The target is a CAP domain-containing protein from Clostridium perfringens.

Target sequence: PSQKEEQKEEVKPVEPAKPVEKPQEPKPVEKPQRTWEYQEGMTNQLWSEFNAYRQSKGLNALKWSGKYAGWTKTHCAEMAKKEDAFHGDYPEGGDVTGYNGSSMNANKILNQFKNSPQHNKNILDNELTEGACAVYKDSNGVYYFVIGFDY

Starting binder sequence: QERTKEQEEIMKERMEKFYKKVYRLVERLREKLKQGKITLEEAKKKFIKRFFFFFYNTFGPGEGFSGNNIPLTEEDKKEILRIRDYFLEKLKKQ

Modelled complex:
Amino acid sequence: PSQKEEQKEEVKPVEPAKPVEKPQEPKPVEKPQRTWEYQEGMTNQLWSEFNAYRQSKGLNALKWSGKYAGWTKTHCAEMAKKEDAFHGDYPEGGDVTGYNGSSMNANKILNQFKNSPQHNKNILDNELTEGACAVYKDSNGVYYFVIGFDY
Amino acid sequence: QERTKEQEEIMKERMEKFYKKVYRLVERLREKLKQGKITLEEAKKKFIKRFFFFFYNTFGPGEGFSGNNIPLTEEDKKEILRIRDYFLEKLKKQ
Repeated sequence: PSQKEEQKEEVKPVEPAKPVEKPQEPKPVEKPQRTWEYQEGMTNQLWSEFNAYRQSKGLNALKWSGKYAGWTKTHCAEMAKKEDAFHGDYPEGGDVTGYNGSSMNANKILNQFKNSPQHNKNILDNELTEGACAVYKDSNGVYYFVIGFDY
Repeated sequence: QERTKEQEEIMKERMEKFYKKVYRLVERLREKLKQGKITLEEAKKKFIKRFFFFFYNTFGPGEGFSGNNIPLTEEDKKEILRIRDYFLEKLKKQ
């Protein structure tokens, strides 16, 4: 019985040395995730002040519309997500939109529209009947807002 | 200034949405004309007012501060005016 030639068989090709663990590269610094939140109180106040403004010009108040409430809320969230203001897609109507990085309230939002000639013309259109609005505020303190309406 | 491919697609979508809004407006006005609820002159006035409202809502200034605003080319302006003229004629030809 051969004493196993363990030396020769034990001299099998040396396994590659275990990899030396490389220093881990520094990880990129992760930024906090930005959030945006619906502002129910400011939304309700904006709607009230928008309609009061129309009535001060001899125009009708618009009826709050459930479909426009859904459409404007969804669209305003999208504007907040994209950090931008752009028009929504309404089959028969339109909107005015904006954003502002300053401290805002319903009155300041409405004044931003009133001080823009084209926005002001649109919110004082004498054939509007129904609509809704929405306000979002992101974690950086930026406000996004929409007033949507139909004829 | 030369548009990116993305900007071209956005403008194409805006033009399509604009066309659809104007089409629906005209069909509504034609129905009111058939019913005798408005005169042709009233329909033309409402059409022009609503056409420019849709124009501003789709293409106009006030779309925010960012670079998502895409300036209209002369070709875009011509197409918008062609849409106006086409539908104004359609309104006249009940």

All structures and binding effects described here are model predictions, not experimental findings.

## Candidate 1: p.Glu63Ala

The loop mutation p.Glu63Ala left predicted binding about unchanged. Glu63 had only grazed target Ala85, and alanine made no steady contact, so there was probably little to lose. The starting binder remained the parent sequence.

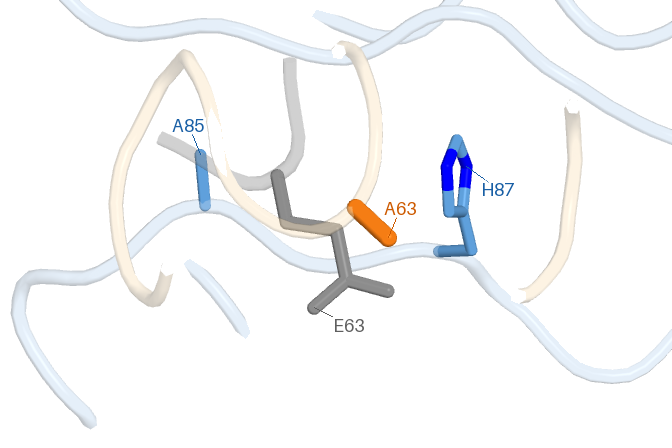
p.Glu63Ala near target Ala85 and His87, with the old side chain gray, the new one orange and target residues blue. Here and below, any dashes link polar atoms that lie close in one sampled model; some don't hold up in repeat predictions, and the text doesn't count them.

## Candidate 2: p.Lys17Ile and p.Lys49Tyr

Together, p.Lys17Ile and p.Lys49Tyr were predicted to be neutral. In helix 1, isoleucine gave up the salt bridge from Lys17 to target Asp89. In helix 2, Lys49 had paired with target Asp125 and hydrogen-bonded to Asn126, whereas tyrosine lay against Asp125 and hydrogen-bonded to it. Neither charge seemed essential, and neither mutation was kept.

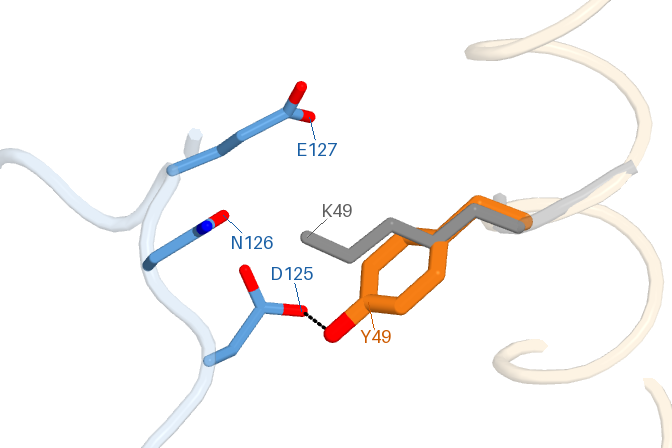
p.Lys49Tyr with target Asp125, Asn126 and Glu127.

## Candidate 3: p.Lys49His

Predicted binding also held level with p.Lys49His. Histidine replaced the lysine's contacts with a hydrogen bond to target Asp125 and packing against Asp125 and Glu127. A hydrogen-bonding ring apparently served this acidic patch about as well as a positive charge. The parent sequence stayed the same.

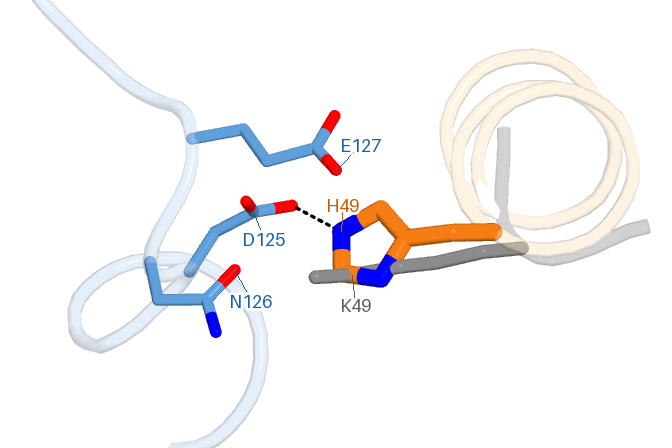
p.Lys49His with target Asp125, Asn126 and Glu127.

## Candidate 4: p.Asn68Tyr

p.Asn68Tyr produced a predicted gain. The loop asparagine had touched and hydrogen-bonded to target Asp84; tyrosine instead hydrogen-bonded to target Lys82 and rested against Phe86. Its longer reach and aromatic surface may have suited these neighbors better. This candidate became the parent sequence.

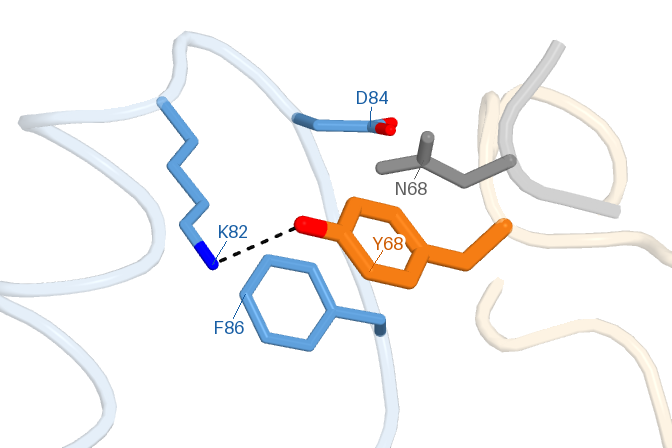
p.Asn68Tyr with target Lys82, Asp84 and Phe86.

## Candidate 5: p.Gly62Ala

With p.Gly62Ala, there was no appreciable predicted change. Glycine had brushed target Ala85, His87, Thr97 and His119, while alanine settled against Ala85. The neighboring binder residues Pro61 and Glu63 picked up backbone hydrogen bonds, but these added contacts brought no evident benefit, and the mutation was dropped.

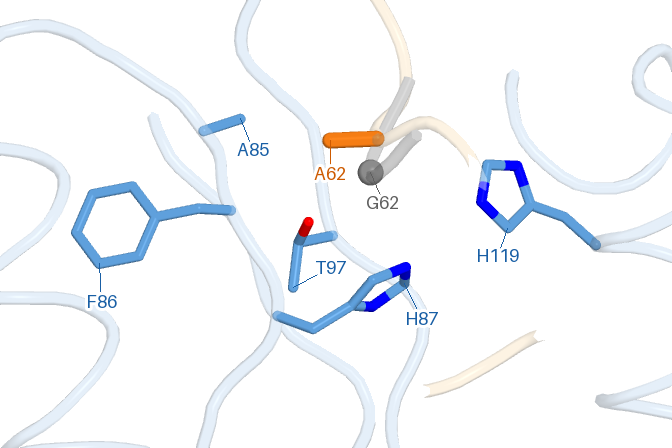
p.Gly62Ala with target Ala85, Phe86, His87, Thr97 and His119.

## Candidate 6: p.Arg24Glu

A predicted loss followed p.Arg24Glu. From helix 1, arginine had donated a hydrogen bond to the backbone of target Pro91 and formed a salt bridge with Glu92. Glutamate could do neither and scarcely reached Pro91. Placing an acid near Glu92 probably added repulsion, and Arg24 was retained.

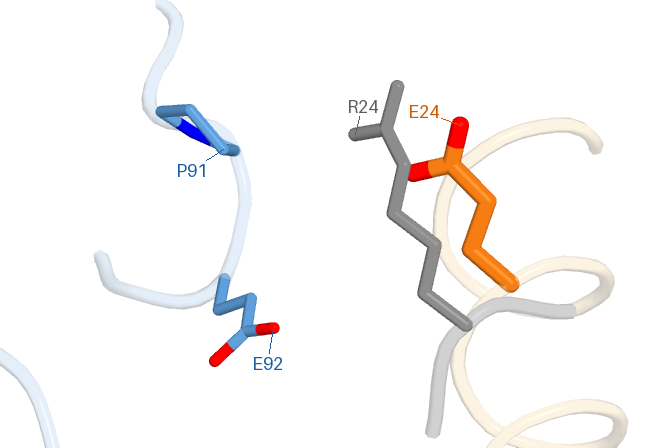
p.Arg24Glu with target Pro91 and Glu92.

## Candidate 7: p.Phe53Met and p.Asn57Phe

The helix 2 pair p.Phe53Met and p.Asn57Phe gave a predicted gain. Phe53 had covered target Gly93, Gly94 and Phe149, and methionine withdrew from them. At position 57, phenylalanine sacrificed asparagine's hydrogen bond to the target Asp95 backbone but covered those same residues plus His87. Binder Arg28 also gained a salt bridge to target Asp150.

In effect, the ring moved one helical turn along. Glycines leave flat backbone exposed, which plausibly favors an aromatic face, although neither mutation was tested alone. Both entered the parent sequence.

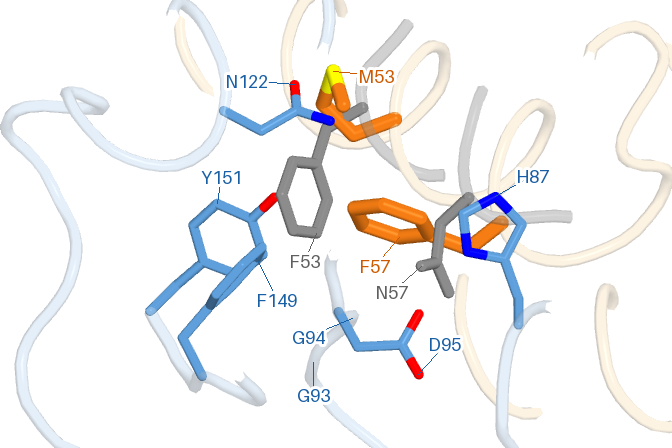
p.Asn57Phe and p.Phe53Met with target His87, Gly93, Gly94, Asp95, Asn122, Phe149 and Tyr151.

## Candidate 8: p.Lys17Ile, p.Arg24Phe and p.Tyr56Leu

Combining p.Lys17Ile, p.Arg24Phe and p.Tyr56Leu caused a large predicted loss. Ile17 still touched target Asp89, without the salt bridge. Phe24 preserved packing against target Pro91 and Glu92 but lacked arginine's backbone hydrogen bond. In helix 2, Leu56 lost most of the tyrosine's contact with target His87 and Gln118. Since Ile17 had been tolerated in candidate 2, the other mutations were likelier causes. None was kept.

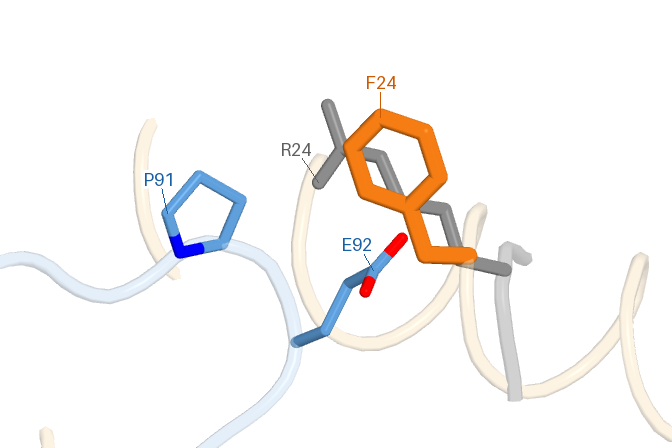
p.Arg24Phe with target Pro91 and Glu92.

## Candidate 9: p.Arg28Gly

On its own, p.Arg28Gly led to a large predicted loss. This helix 1 arginine had formed salt bridges with target Glu92 and Asp150, and glycine offered no steady contact. Binder Lys21, Phe54 and Phe57 lost contacts too, suggesting that Arg28 helped seat the wider interface. Glycine may also have weakened the helix. Arg28 stayed.

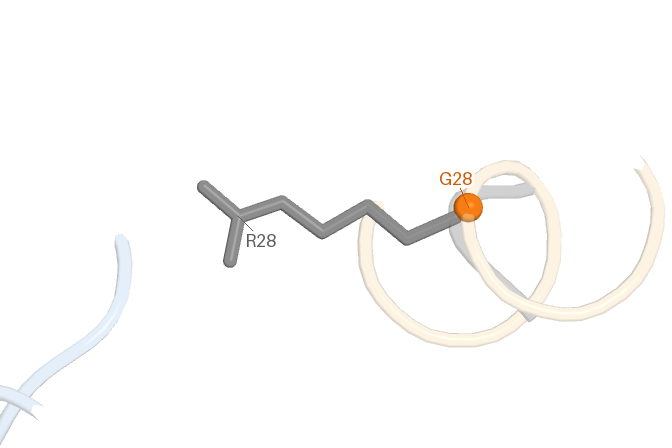
p.Arg28Gly with the old binder laid onto the new pose and no target residue near enough to draw.

## Candidate 10: p.Arg28Lys and p.Phe57Ser

For p.Arg28Lys with p.Phe57Ser, the predicted loss was large. The complex could not be modelled confidently, so the new contacts were unknown. Lysine kept the charge but not the broad guanidinium group that had engaged target Glu92 and Asp150, while serine removed the ring over the target's glycine patch. Either could have mattered, and both were discarded.

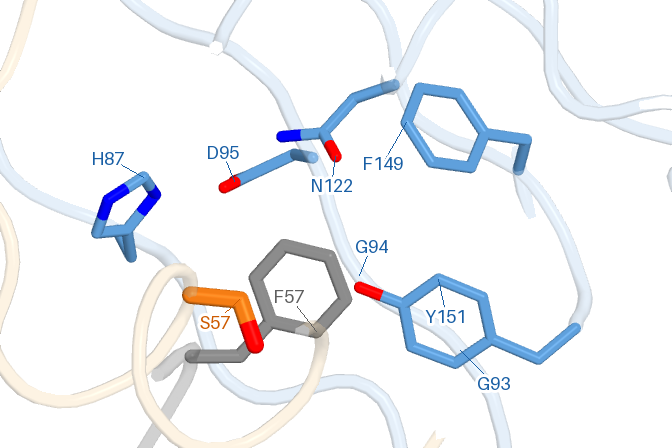
p.Phe57Ser with target His87, Gly93, Gly94, Asp95, Asn122, Phe149 and Tyr151.

## Candidate 11: p.Lys20Arg and p.Glu63Ala

Pairing p.Lys20Arg with p.Glu63Ala yielded a predicted gain. Position 20, in helix 1, made no steady target contact with either side chain. Glu63 had by now been lying against target Phe86 and His87 and hydrogen-bonding to the latter. Alanine largely let go, while binder Gly62 gained a backbone-to-backbone hydrogen bond with His87 and binder Phe65 reached target Lys82.

The loop may have seated better, but p.Glu63Ala had been neutral in the starting binder, so the benefit could have depended on Arg20 or the intervening mutations. Both changes were carried forward.

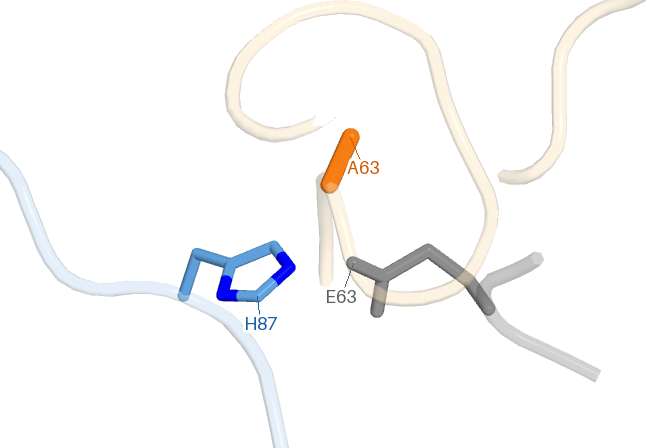
p.Glu63Ala near target His87, with the old binder laid onto the new pose.

## Candidate 12: p.Lys17Ile and p.Gly62Val

The combination of p.Lys17Ile and p.Gly62Val brought a predicted loss. Ile17 touched target Asp89 much as lysine had. Valine packed against target Ala85, Phe86 and His87, but glycine's backbone hydrogen bond to His87 disappeared, as did the salt bridge from binder Arg28 to target Asp150. Alanine had been tolerated here earlier, so a branched side chain may have been too bulky. The parent sequence was unchanged.

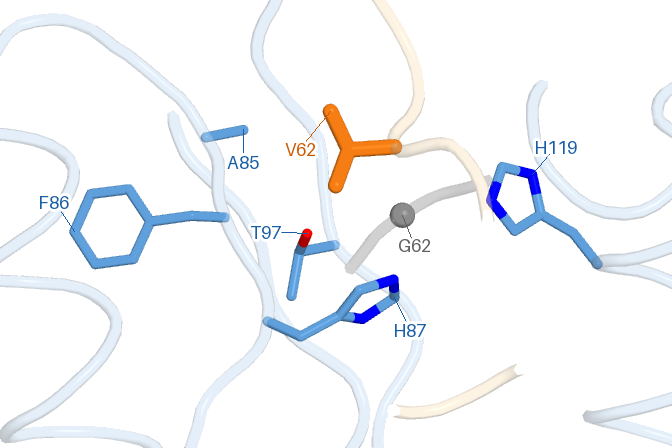
p.Gly62Val with target Ala85, Phe86, His87, Thr97 and His119, with the old binder laid onto the new pose.

## Candidate 13: p.Lys49His, p.Phe65Pro and p.Gly67Lys

Introducing p.Lys49His, p.Phe65Pro and p.Gly67Lys resulted in a predicted gain. His49 traded salt bridges with target Asp125 and Glu127 for packing against both and a hydrogen bond to Asp125. In the loop, Phe65 had touched target Lys82 and Asp84, whereas proline met Phe86. Position 67 had no steady contact before or after.

Adding proline and removing glycine could have stiffened the loop, and His49 alone had been neutral earlier, but no single mutation could be credited. All three joined the parent sequence.

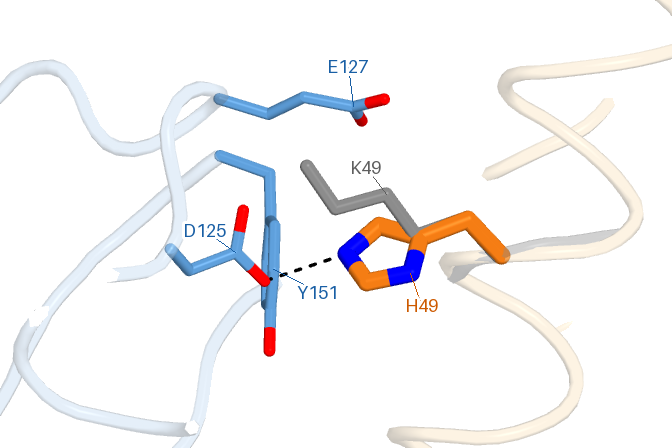
p.Lys49His with target Asp125, Glu127 and Tyr151, with the old binder laid onto the new pose.

## Candidate 14: p.Arg24Glu, p.Arg50Lys and p.Phe54Met

A large predicted loss came with p.Arg24Glu, p.Arg50Lys and p.Phe54Met. The binder shifted, and Glu24 lost arginine's hold on target Pro91 and Glu92. In helix 2, Lys50 stayed against target Tyr151 but switched its salt bridge from Glu127 to Glu92. Met54 did not maintain phenylalanine's packing on target Glu92, Gly93 and Tyr151. Glu24 had already been unfavorable alone, and the other changes may have compounded that. None was adopted.

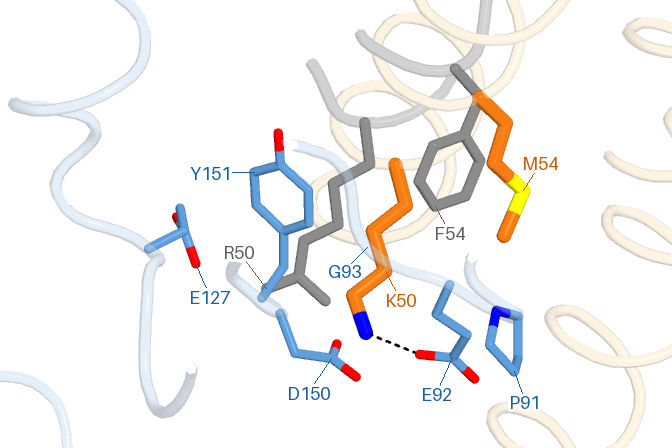
p.Arg50Lys and p.Phe54Met with target Pro91, Glu92, Gly93, Glu127, Asp150 and Tyr151.

## Candidate 15: p.Arg28His and p.Asp85Tyr

p.Arg28His with p.Asp85Tyr registered a predicted loss. Histidine, shorter and mostly uncharged, kept neither of the salt bridges to target Glu92 and Asp150. Binder position 85, in helix 3, made no steady target contact in either form, so losing Arg28 was the likelier cause. Both mutations were set aside.

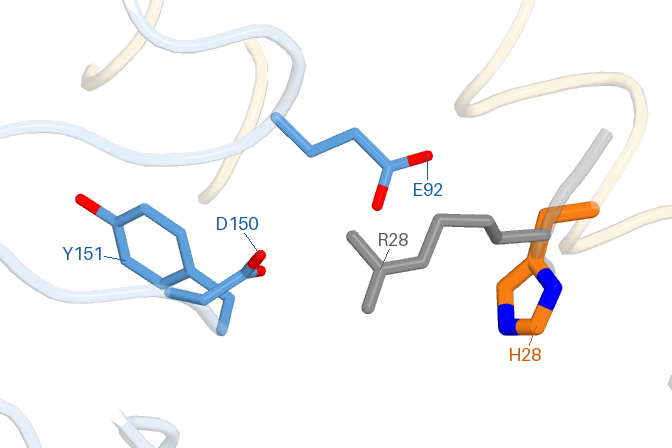
p.Arg28His with target Glu92, Asp150 and Tyr151.

## What the target wants from a binder

Candidate 13 was the best overall, with a confidently modelled interface and a large predicted gain over the start. It carried p.Lys20Arg, p.Lys49His, p.Phe53Met, p.Asn57Phe, p.Glu63Ala, p.Phe65Pro, p.Gly67Lys and p.Asn68Tyr.

Final binder sequence: QERTKEQEEIMKERMEKFYRKVYRLVERLREKLKQGKITLEEAKKKFIHRFFMFFYFTFGPGAGPSKYNIPLTEEDKKEILRIRDYFLEKLKKQ

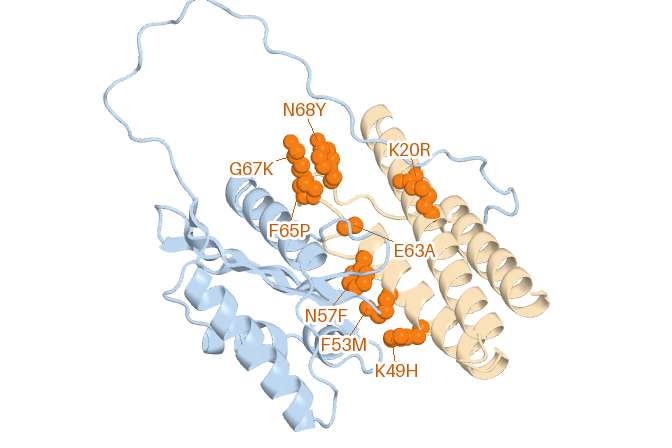
The final complex, with the target pale blue, the binder pale orange and side chains that differ from the start as orange spheres.

The predictions favored long, basic side chains on helix 1: Arg28 for target Glu92 and Asp150, and Arg24 and Lys21 for the backbone from target Tyr90 to Gly93. On helix 2, they favored aromatic Phe54 and Phe57, alongside Met53, over the surface formed by target His87, Gly93, Gly94, Phe149 and Tyr151. Binder Tyr56 met target Gln118, and Arg50 paired with target Glu127. Position 49 accepted varied hydrogen-bond donors facing target Asp125.

In the loop, the favored arrangement had binder Pro61 and Gly62 bonding through their backbones to target His87, Pro65 against target Phe86, and Ser66 bonding to target Asp84. Tyr68 gave a predicted gain when introduced, although it was not among the final contacts.

The predictions argued against an acid at position 24 and against removing Arg28. Less directly, because these changes came in combinations, they also disfavored bulk at position 62 and loss of the rings at 54, 56 and 57.